Side-chain replacements in an antibody Fv designed against ribonuclease VapC

The target was ribonuclease VapC from Chloroflexota: MNEVILDTDILSEVLKGKDKAVYEQATAYQTAVGHLTTTTITLMEIVFGLQRRQQQEALTAVLRFVKQGKLIALPFDNRCAILAGELYAKLEGTGQRIGQANTMIAATAVVYQLPLITGNQRHYQRIAGQGYNLTMSNWRES

The starting Fv, with VH and VL each numbered sequentially: VH: EVQLQESGPGLVKPSQSLSLTCTVTGYSIASGGVWNWLRQLPGNKLEWMGYILSDGSTNYNPSLKRRISITRDTSKNQFFLQLNSVTTEDTATYYCARGPQRLRRILDYWGQGTSVTVSS VL: DIQMTQTTSSLSASLGDRVTISCRASQDVSFFVNWYQQKPDGTVKLLIYYADELQSGVPSRFSGSGSGTDYSLTISNLDQDDIATYFCQQILFSPTTFGGGTKLEIK

In silico complex, binder last:
Amino acid sequence: MNEVILDTDILSEVLKGKDKAVYEQATAYQTAVGHLTTTTITLMEIVFGLQRRQQQEALTAVLRFVKQGKLIALPFDNRCAILAGELYAKLEGTGQRIGQANTMIAATAVVYQLPLITGNQRHYQRIAGQGYNLTMSNWRES
Amino acid sequence: EVQLQESGPGLVKPSQSLSLTCTVTGYSIASGGVWNWLRQLPGNKLEWMGYILSDGSTNYNPSLKRRISITRDTSKNQFFLQLNSVTTEDTATYYCARGPQRLRRILDYWGQGTSVTVSS
Amino acid sequence: DIQMTQTTSSLSASLGDRVTISCRASQDVSFFVNWYQQKPDGTVKLLIYYADELQSGVPSRFSGSGSGTDYSLTISNLDQDDIATYFCQQILFSPTTFGGGTKLEIK
Repeated sequence: MNEVILDTDILSEVLKGKDKAVYEQATAYQTAVGHLTTTTITLMEIVFGLQRRQQQEALTAVLRFVKQGKLIALPFDNRCAILAGELYAKLEGTGQRIGQANTMIAATAVVYQLPLITGNQRHYQRIAGQGYNLTMSNWRES
Repeated sequence: EVQLQESGPGLVKPSQSLSLTCTVTGYSIASGGVWNWLRQLPGNKLEWMGYILSDGSTNYNPSLKRRISITRDTSKNQFFLQLNSVTTEDTATYYCARGPQRLRRILDYWGQGTSVTVSS
Repeated sequence: DIQMTQTTSSLSASLGDRVTISCRASQDVSFFVNWYQQKPDGTVKLLIYYADELQSGVPSRFSGSGSGTDYSLTISNLDQDDIATYFCQQILFSPTTFGGGTKLEIK
């Protein structure tokens, strides 16, 4: 298995452990790759969701994974920011907005040239459909 | 140091299949990386043909979609190109190249290239 | 597919000169442009990635610039070893595509 970026919905499901297909994919992936990879935008969304629901045990586990290098969040650097701004303007101009966070996640995936694992394929297809080098798949549909 | 070397027949008849081998030394293709085939057609026309990842998954140029197959043998540290139903328009210099696991479309190591002529 | 156009197919210059090789994309590629050197014997080497990042081991007399649709490779203090064909590549859109090359000769 090669490195992929986990979108928020997939990483949330990995952490919950309730979807058998996602759990099996994540287990095989971690055995082969040695860590999970996501974006700093997804990390922010996961931390927000856990904090607002007061799920302190799960939050502590996520923070431990990050400190141990078991979960790597790719930084949203200047190149990501520039591309995200361009994408956001282009999608808005064509009436195909997918939200700011999703646009930032997609830009990160394009900059690092890594596939995005997501259940929101319809949203991200609006970027891939314009010819951008964005590959998607969904671990819920093995 | 990572090295790539192409090998295979230099002459192929029309309608047959072109088969090439890339032998990699100094890096395990099972460990990671992106393993590409490219060709340079007459007139300096470089074309990306496709890649295979360390897990065996592939990505192909749509222009070649039904004719191309890229495979690997990790025990021999080799990956392979098969191009079916060739014509004289497939006459080119063929290259294998490596891309890093992140930034997969950057080609940081290239083979020396092998010339293939398609003629009867 | 994204067309990468190098309008100058051949360029002659003298040792020690500074030359600029241009590449234009058919649409905005947001600095996702790489440059390659192909020597007369056919060997290919990566020079520049992400428009202006110098690959390890490449002399600093090579530099890249550009944005949007317009990108350039500049070679300062031309050396005999710089006799080659230079290609640009875009990696933002799928499939990745290359320019037609600019052949550099030293007179």

All structures and effects described here came from comparing computer predictions of the complex, and none was measured.

Variant 1. VL F32Y and Y50P were made together in the starting design, and the predicted effect was strongly negative. VL Phe32 had rested against target Leu83 and Val111, and VL Tyr50 against target Arg79. No reliable binding arrangement emerged afterwards. Either a hydroxyl on a hydrophobic patch or a proline in place of an aromatic ring could have been responsible. The start remained the incumbent, the design to beat.

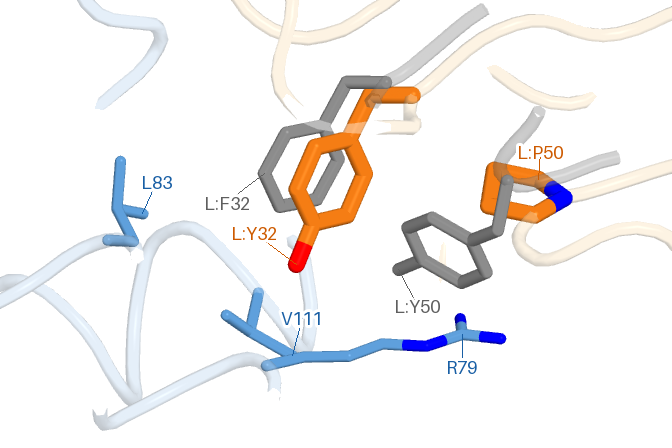
VL F32Y and Y50P with target Arg79, Leu83 and Val111, showing old side chains in gray, new ones in orange and target residues in blue. Each close-up shows one of several predicted models, with close polar atoms joined by dashes; some don't hold up in repeat predictions, and the text doesn't count them.

Variant 2. With VH L53Y plus VL F31T and F93L, the modelled interaction got much weaker. VH Leu53 had touched target Asn2, VL Phe31 had covered target Ile82, and VL Phe93 had lain against target Gly131 and Tyr132. The variant could not be placed with confidence, so the loss of aromatic surface from VL was only a suspect. The incumbent stayed.

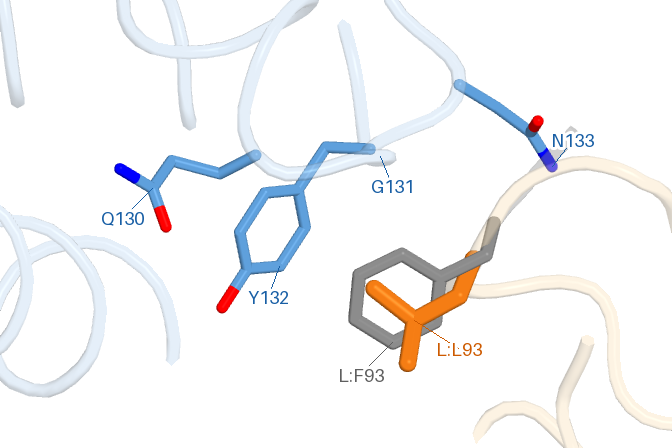
VL F93L beside target Gln130, Gly131, Tyr132 and Asn133.

Variant 3. VH Q101H and R104N, both in CDR-H3, had a large negative predicted effect and were discarded. VH Gln101 had contacted target Glu3, while VH Arg104 had hydrogen-bonded to that residue's backbone and leaned on target Pro115. Asparagine may have been too short to do the same, but the docking was uncertain and neither replacement was tested alone.

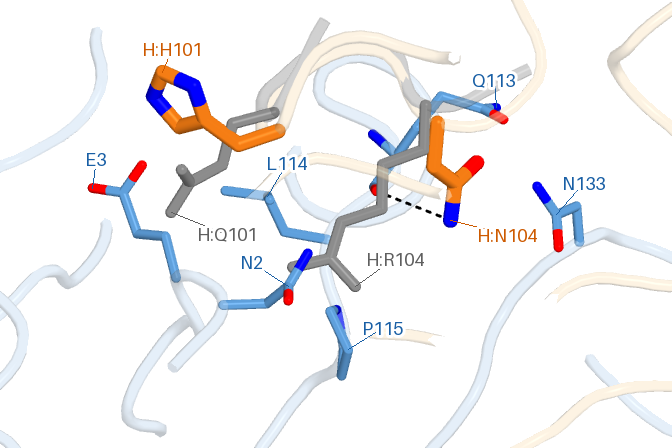
VH R104N and Q101H with target Asn2, Glu3, Gln113 and Pro115.

Variant 4. Pairing VH R105Y with VL I91T made the modelled interaction stronger. VH Arg105 had packed against target Gln113 and hydrogen-bonded to target Asn133. Tyrosine kept that bond, packed against Asn133 and added a backbone hydrogen bond to Gln113. VL Thr91 bonded to both target residues, where isoleucine had offered only its backbone to Gln113. VH Arg104 also gained a backbone bond to Gln113, although VH Asp55 lost touch with target Met1. The richer network around these target amides probably helped, and the pair entered the incumbent.

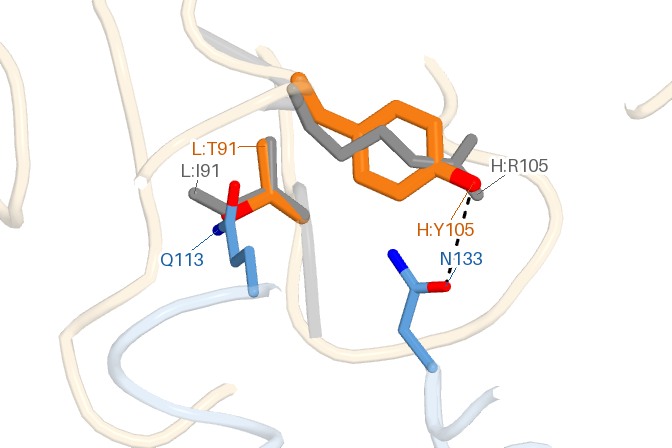
VH R105Y and VL I91T beside target Gln113 and Asn133.

Variant 5. The predicted effect of VH R102P alone was strongly negative, so arginine stayed. It had formed a salt bridge with target Glu3 and packed against target Leu114, and without it no trustworthy pose was found. Proline removes the positive charge and restricts the backbone, either of which could have unsettled CDR-H3.

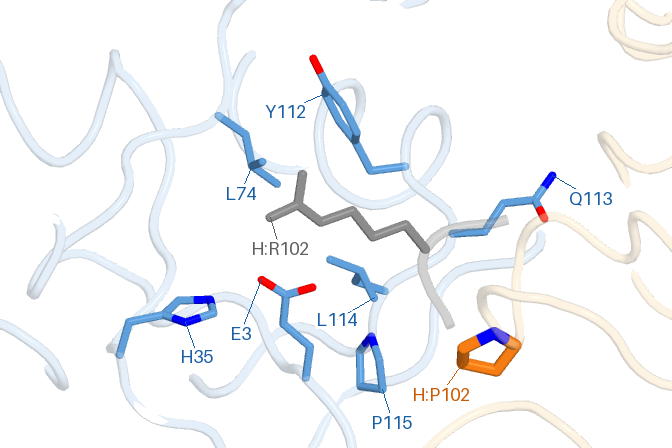
VH R102P, overlaid on the earlier design's pose, with target Glu3, Tyr112, Leu114 and Pro115.

Variant 6. VL F31I left the modelled interaction much weaker and was rejected. VL Phe31 had packed against target Ile82, whereas the isoleucine variant had no dependable placement. Hydrophobicity alone was apparently insufficient here, perhaps because a short, branched side chain could not match the reach of a flat ring.

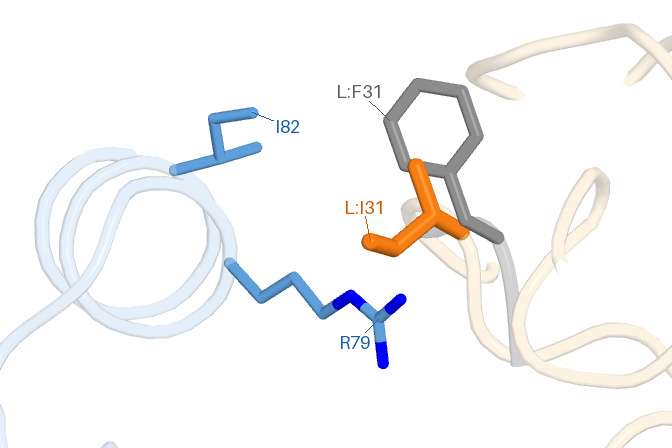
VL F31I near target Arg79 and Ile82.

Variant 7. VH L53N, S54G and Y105W together had a positive predicted effect. In CDR-H2, Asn53 added a hydrogen bond to target Asn2 where leucine had only packed, and Gly54 bonded to Asn2 through its backbone, without serine's hydroxyl. VH Trp105 gave up tyrosine's hydrogen bond to target Asn133 but packed against both it and Gln113, keeping the backbone bond to the latter. Elsewhere, VH Gly33 gained a backbone bond to Asn2, and VH Leu103 picked up a backbone bond to target Tyr112 and contact with Gln113. The credit could not be divided, and all three replacements were carried forward.

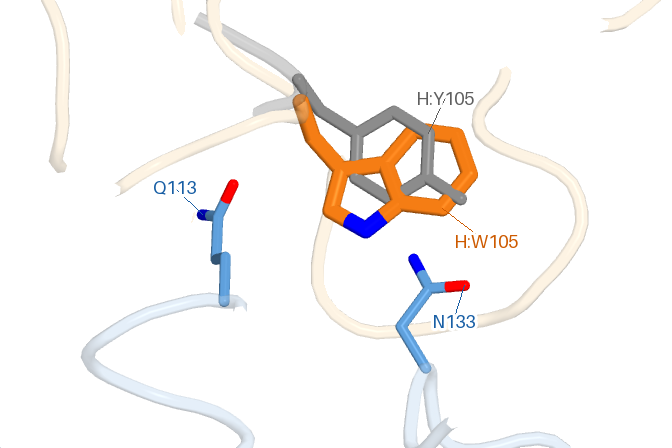
VH Y105W with target Gln113 and Asn133.

Variant 8. Combining VH G32R and R102M with VL F31Y gave a much weaker modelled interaction. VH Gly32 had only grazed target Asn2, and the new arginine formed a salt bridge with target Glu3. VH Met102 lost its predecessor's bridge to Glu3 and lay against target Leu74, Tyr112 and Leu114, while VL Tyr31 still met target Ile82. VH Gly54 lost its bond to Asn2, and VH Leu103 its hold on Tyr112. Relocating the salt bridge may have disturbed these neighbours. The incumbent was retained.

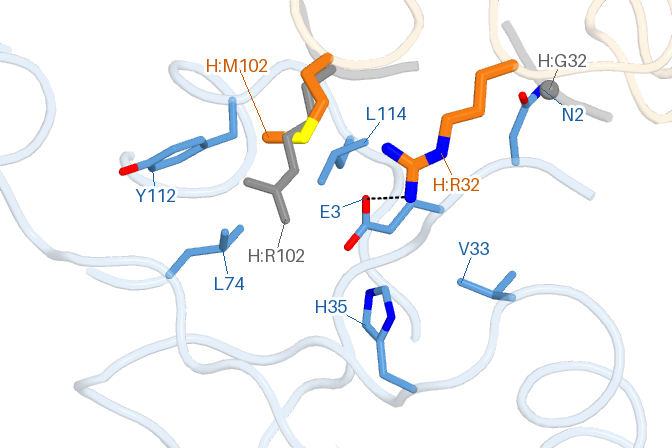
VH R102M and G32R with target Asn2, Glu3, Leu74, Tyr112 and Leu114.

Variant 9. For VH I106N, the predicted effect was positive, and asparagine joined the incumbent. Both the old and new residues merely brushed target Gln113, so the contacts did not explain the gain.

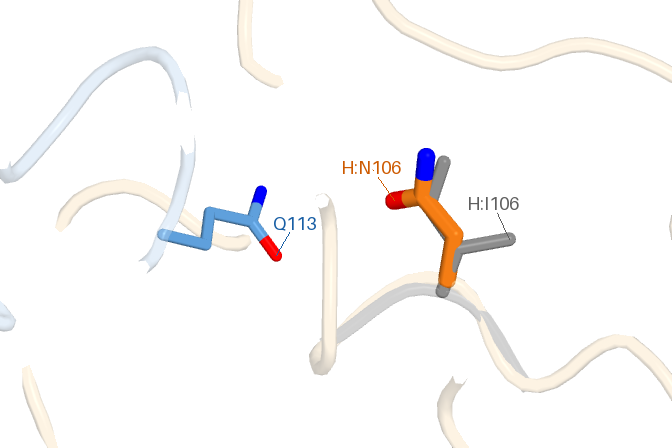
VH I106N near target Gln113.

Variant 10. VL L92S had a large negative predicted effect and was dropped. VL Leu92 had packed against target Leu83 and Tyr132 while bonding backbone to backbone with target Asn133. Serine preserved the bond but lost the packing, which suggested that leucine's fit against this hydrophobic surface mattered in its own right.

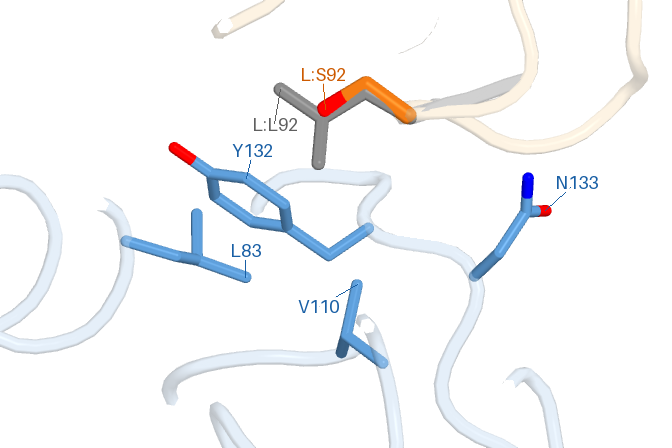
VL L92S with target Leu83, Val110, Tyr132 and Asn133.

Variant 11. The modelled interaction got much weaker with VL F93G. Glycine kept the backbone hydrogen bond to target Asn133, but phenylalanine's packing against target Gly131 and Tyr132 vanished. Next door, VL Ser94 traded its backbone bond to Asn133 for simple contact. The ring probably both covered the target loop and steadied CDR-L3, and it stayed in the incumbent.

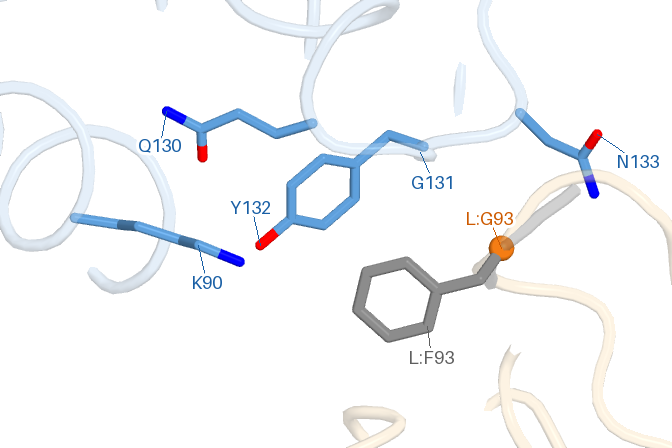
VL F93G beside target Gly131, Tyr132 and Asn133.

Variant 12. VH Q101Y, R102H and L103H came together, with a strongly negative predicted effect. VH Gln101 had packed against target Asn2 and bonded to the backbone of Glu3, whereas tyrosine only touched Glu3. VH His102 reduced the Glu3 salt bridge to a hydrogen bond and lost target Leu114. VH His103 held target Tyr112 but no longer met Gln113, and CDR-H2 lost contacts with Asn2. A looser grip on the target's N-terminus was a plausible cause, and none of the replacements was kept.

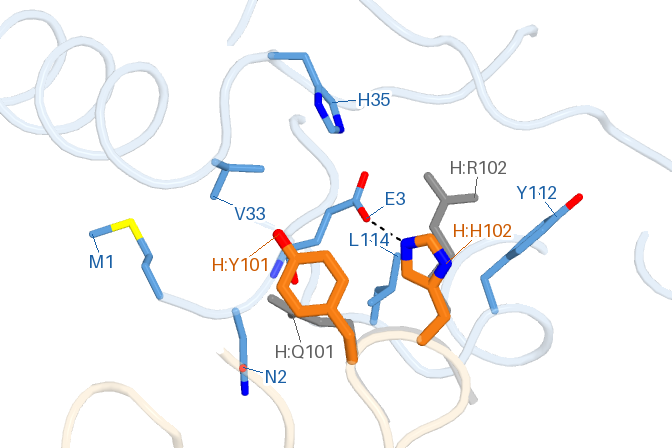
VH R102H and Q101Y with target Met1, Asn2, Glu3, Tyr112 and Leu114.

Variant 13. With VL S94T, the predicted effect was essentially neutral. Like serine, threonine hydrogen-bonded through its backbone to target Gly131 and Asn133, and it added some packing against Gly131. The main chain seemed to do most of the work here. The incumbent kept serine.

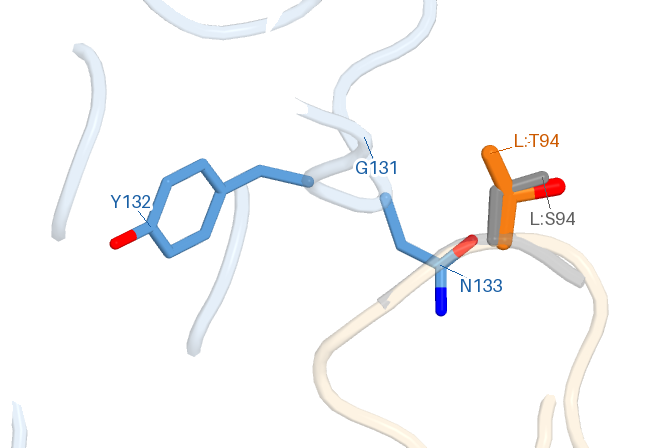
VL S94T with target Gly131, Tyr132 and Asn133.

Variant 14. VH L103Y made the modelled interaction stronger and was adopted. Leucine had packed against target Tyr112 and Gln113, with a backbone bond to Tyr112. Tyrosine preserved the Tyr112 contacts and reached target Arg79, both packing against it and hydrogen-bonding to it. A long aromatic side chain with a polar tip suits an arginine partner, and this apparently outweighed the lost packing against Gln113 and between VH Asn53 and target Asn2.

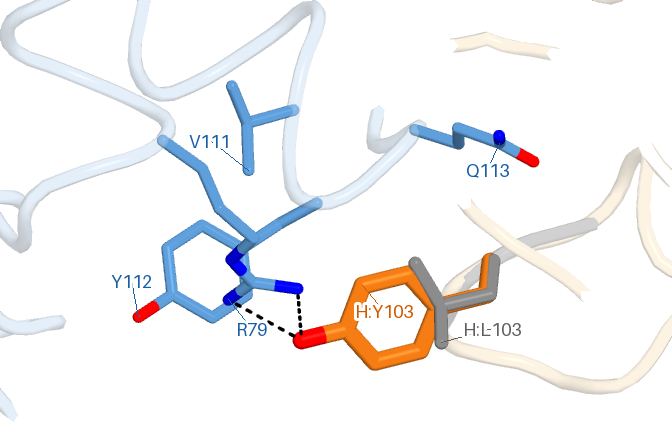
VH L103Y with target Arg79, Val111, Tyr112 and Gln113.

Variant 15. The predicted effect of VL L92F with F93M was strongly negative, leaving the incumbent unchanged. VL Phe92 still met target Leu83 and Tyr132, and VL Met93 still met target Gly131 and Tyr132, but both positions lost their backbone hydrogen bonds to target Asn133. The altered shapes may have shifted CDR-L3 out of register even though hydrophobic contact survived.

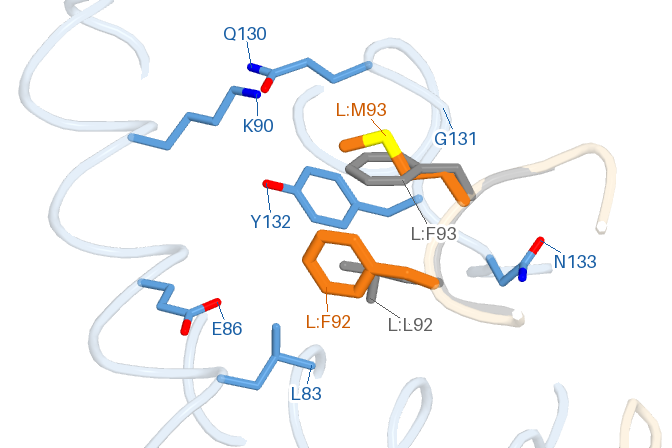
VL L92F and F93M with target Leu83, Gly131, Tyr132 and Asn133.

The best design overall was variant 14, carrying VH L53N, S54G, L103Y, R105W and I106N plus VL I91T. Its modelled interaction was much stronger than that of the start, and its interface was confidently predicted.

Its sequence was: VH: EVQLQESGPGLVKPSQSLSLTCTVTGYSIASGGVWNWLRQLPGNKLEWMGYINGDGSTNYNPSLKRRISITRDTSKNQFFLQLNSVTTEDTATYYCARGPQRYRWNLDYWGQGTSVTVSS VL: DIQMTQTTSSLSASLGDRVTISCRASQDVSFFVNWYQQKPDGTVKLLIYYADELQSGVPSRFSGSGSGTDYSLTISNLDQDDIATYFCQQTLFSPTTFGGGTKLEIK

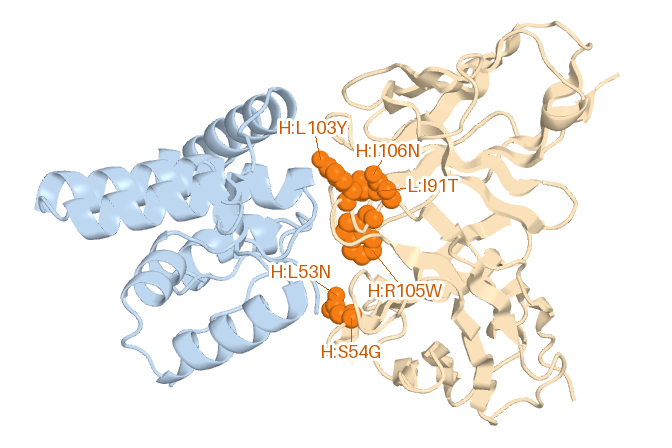
The whole final complex, with the target pale blue, the binder pale orange and side chains that differ from the start as orange spheres.

At the target's N-terminus, the predictions favored VH Arg102 for its salt bridge to Glu3, along with hydrogen bonds from VH Gln101 to Glu3 and from VH Asn53 and Gly54 to Asn2. They favored aromatic side chains in CDR-H3, with Tyr103 spanning target Arg79 and Tyr112, and Trp105 against target Gln113 and Asn133. Small, polar VL Thr91 also bonded to Asn133, though positions 53, 54 and 105 of VH and 91 of VL were only changed in combinations. VH Asn106 helped for no visible reason.

On the VL side, the predictions favored Phe31 against target Ile82, Leu92 against Leu83 and Tyr132, and Phe93 over Gly131 and Tyr132, with the CDR-L3 backbone bonded to Asn133. VL Phe32 and Tyr50 completed the contact with the target's helices, and VL position 94 accepted serine or threonine. The changes to avoid, by these predictions, were removing the arginine at VH 102, stripping the side chains from VL 92 or 93, and treating hydrophobic residues of different shapes as interchangeable.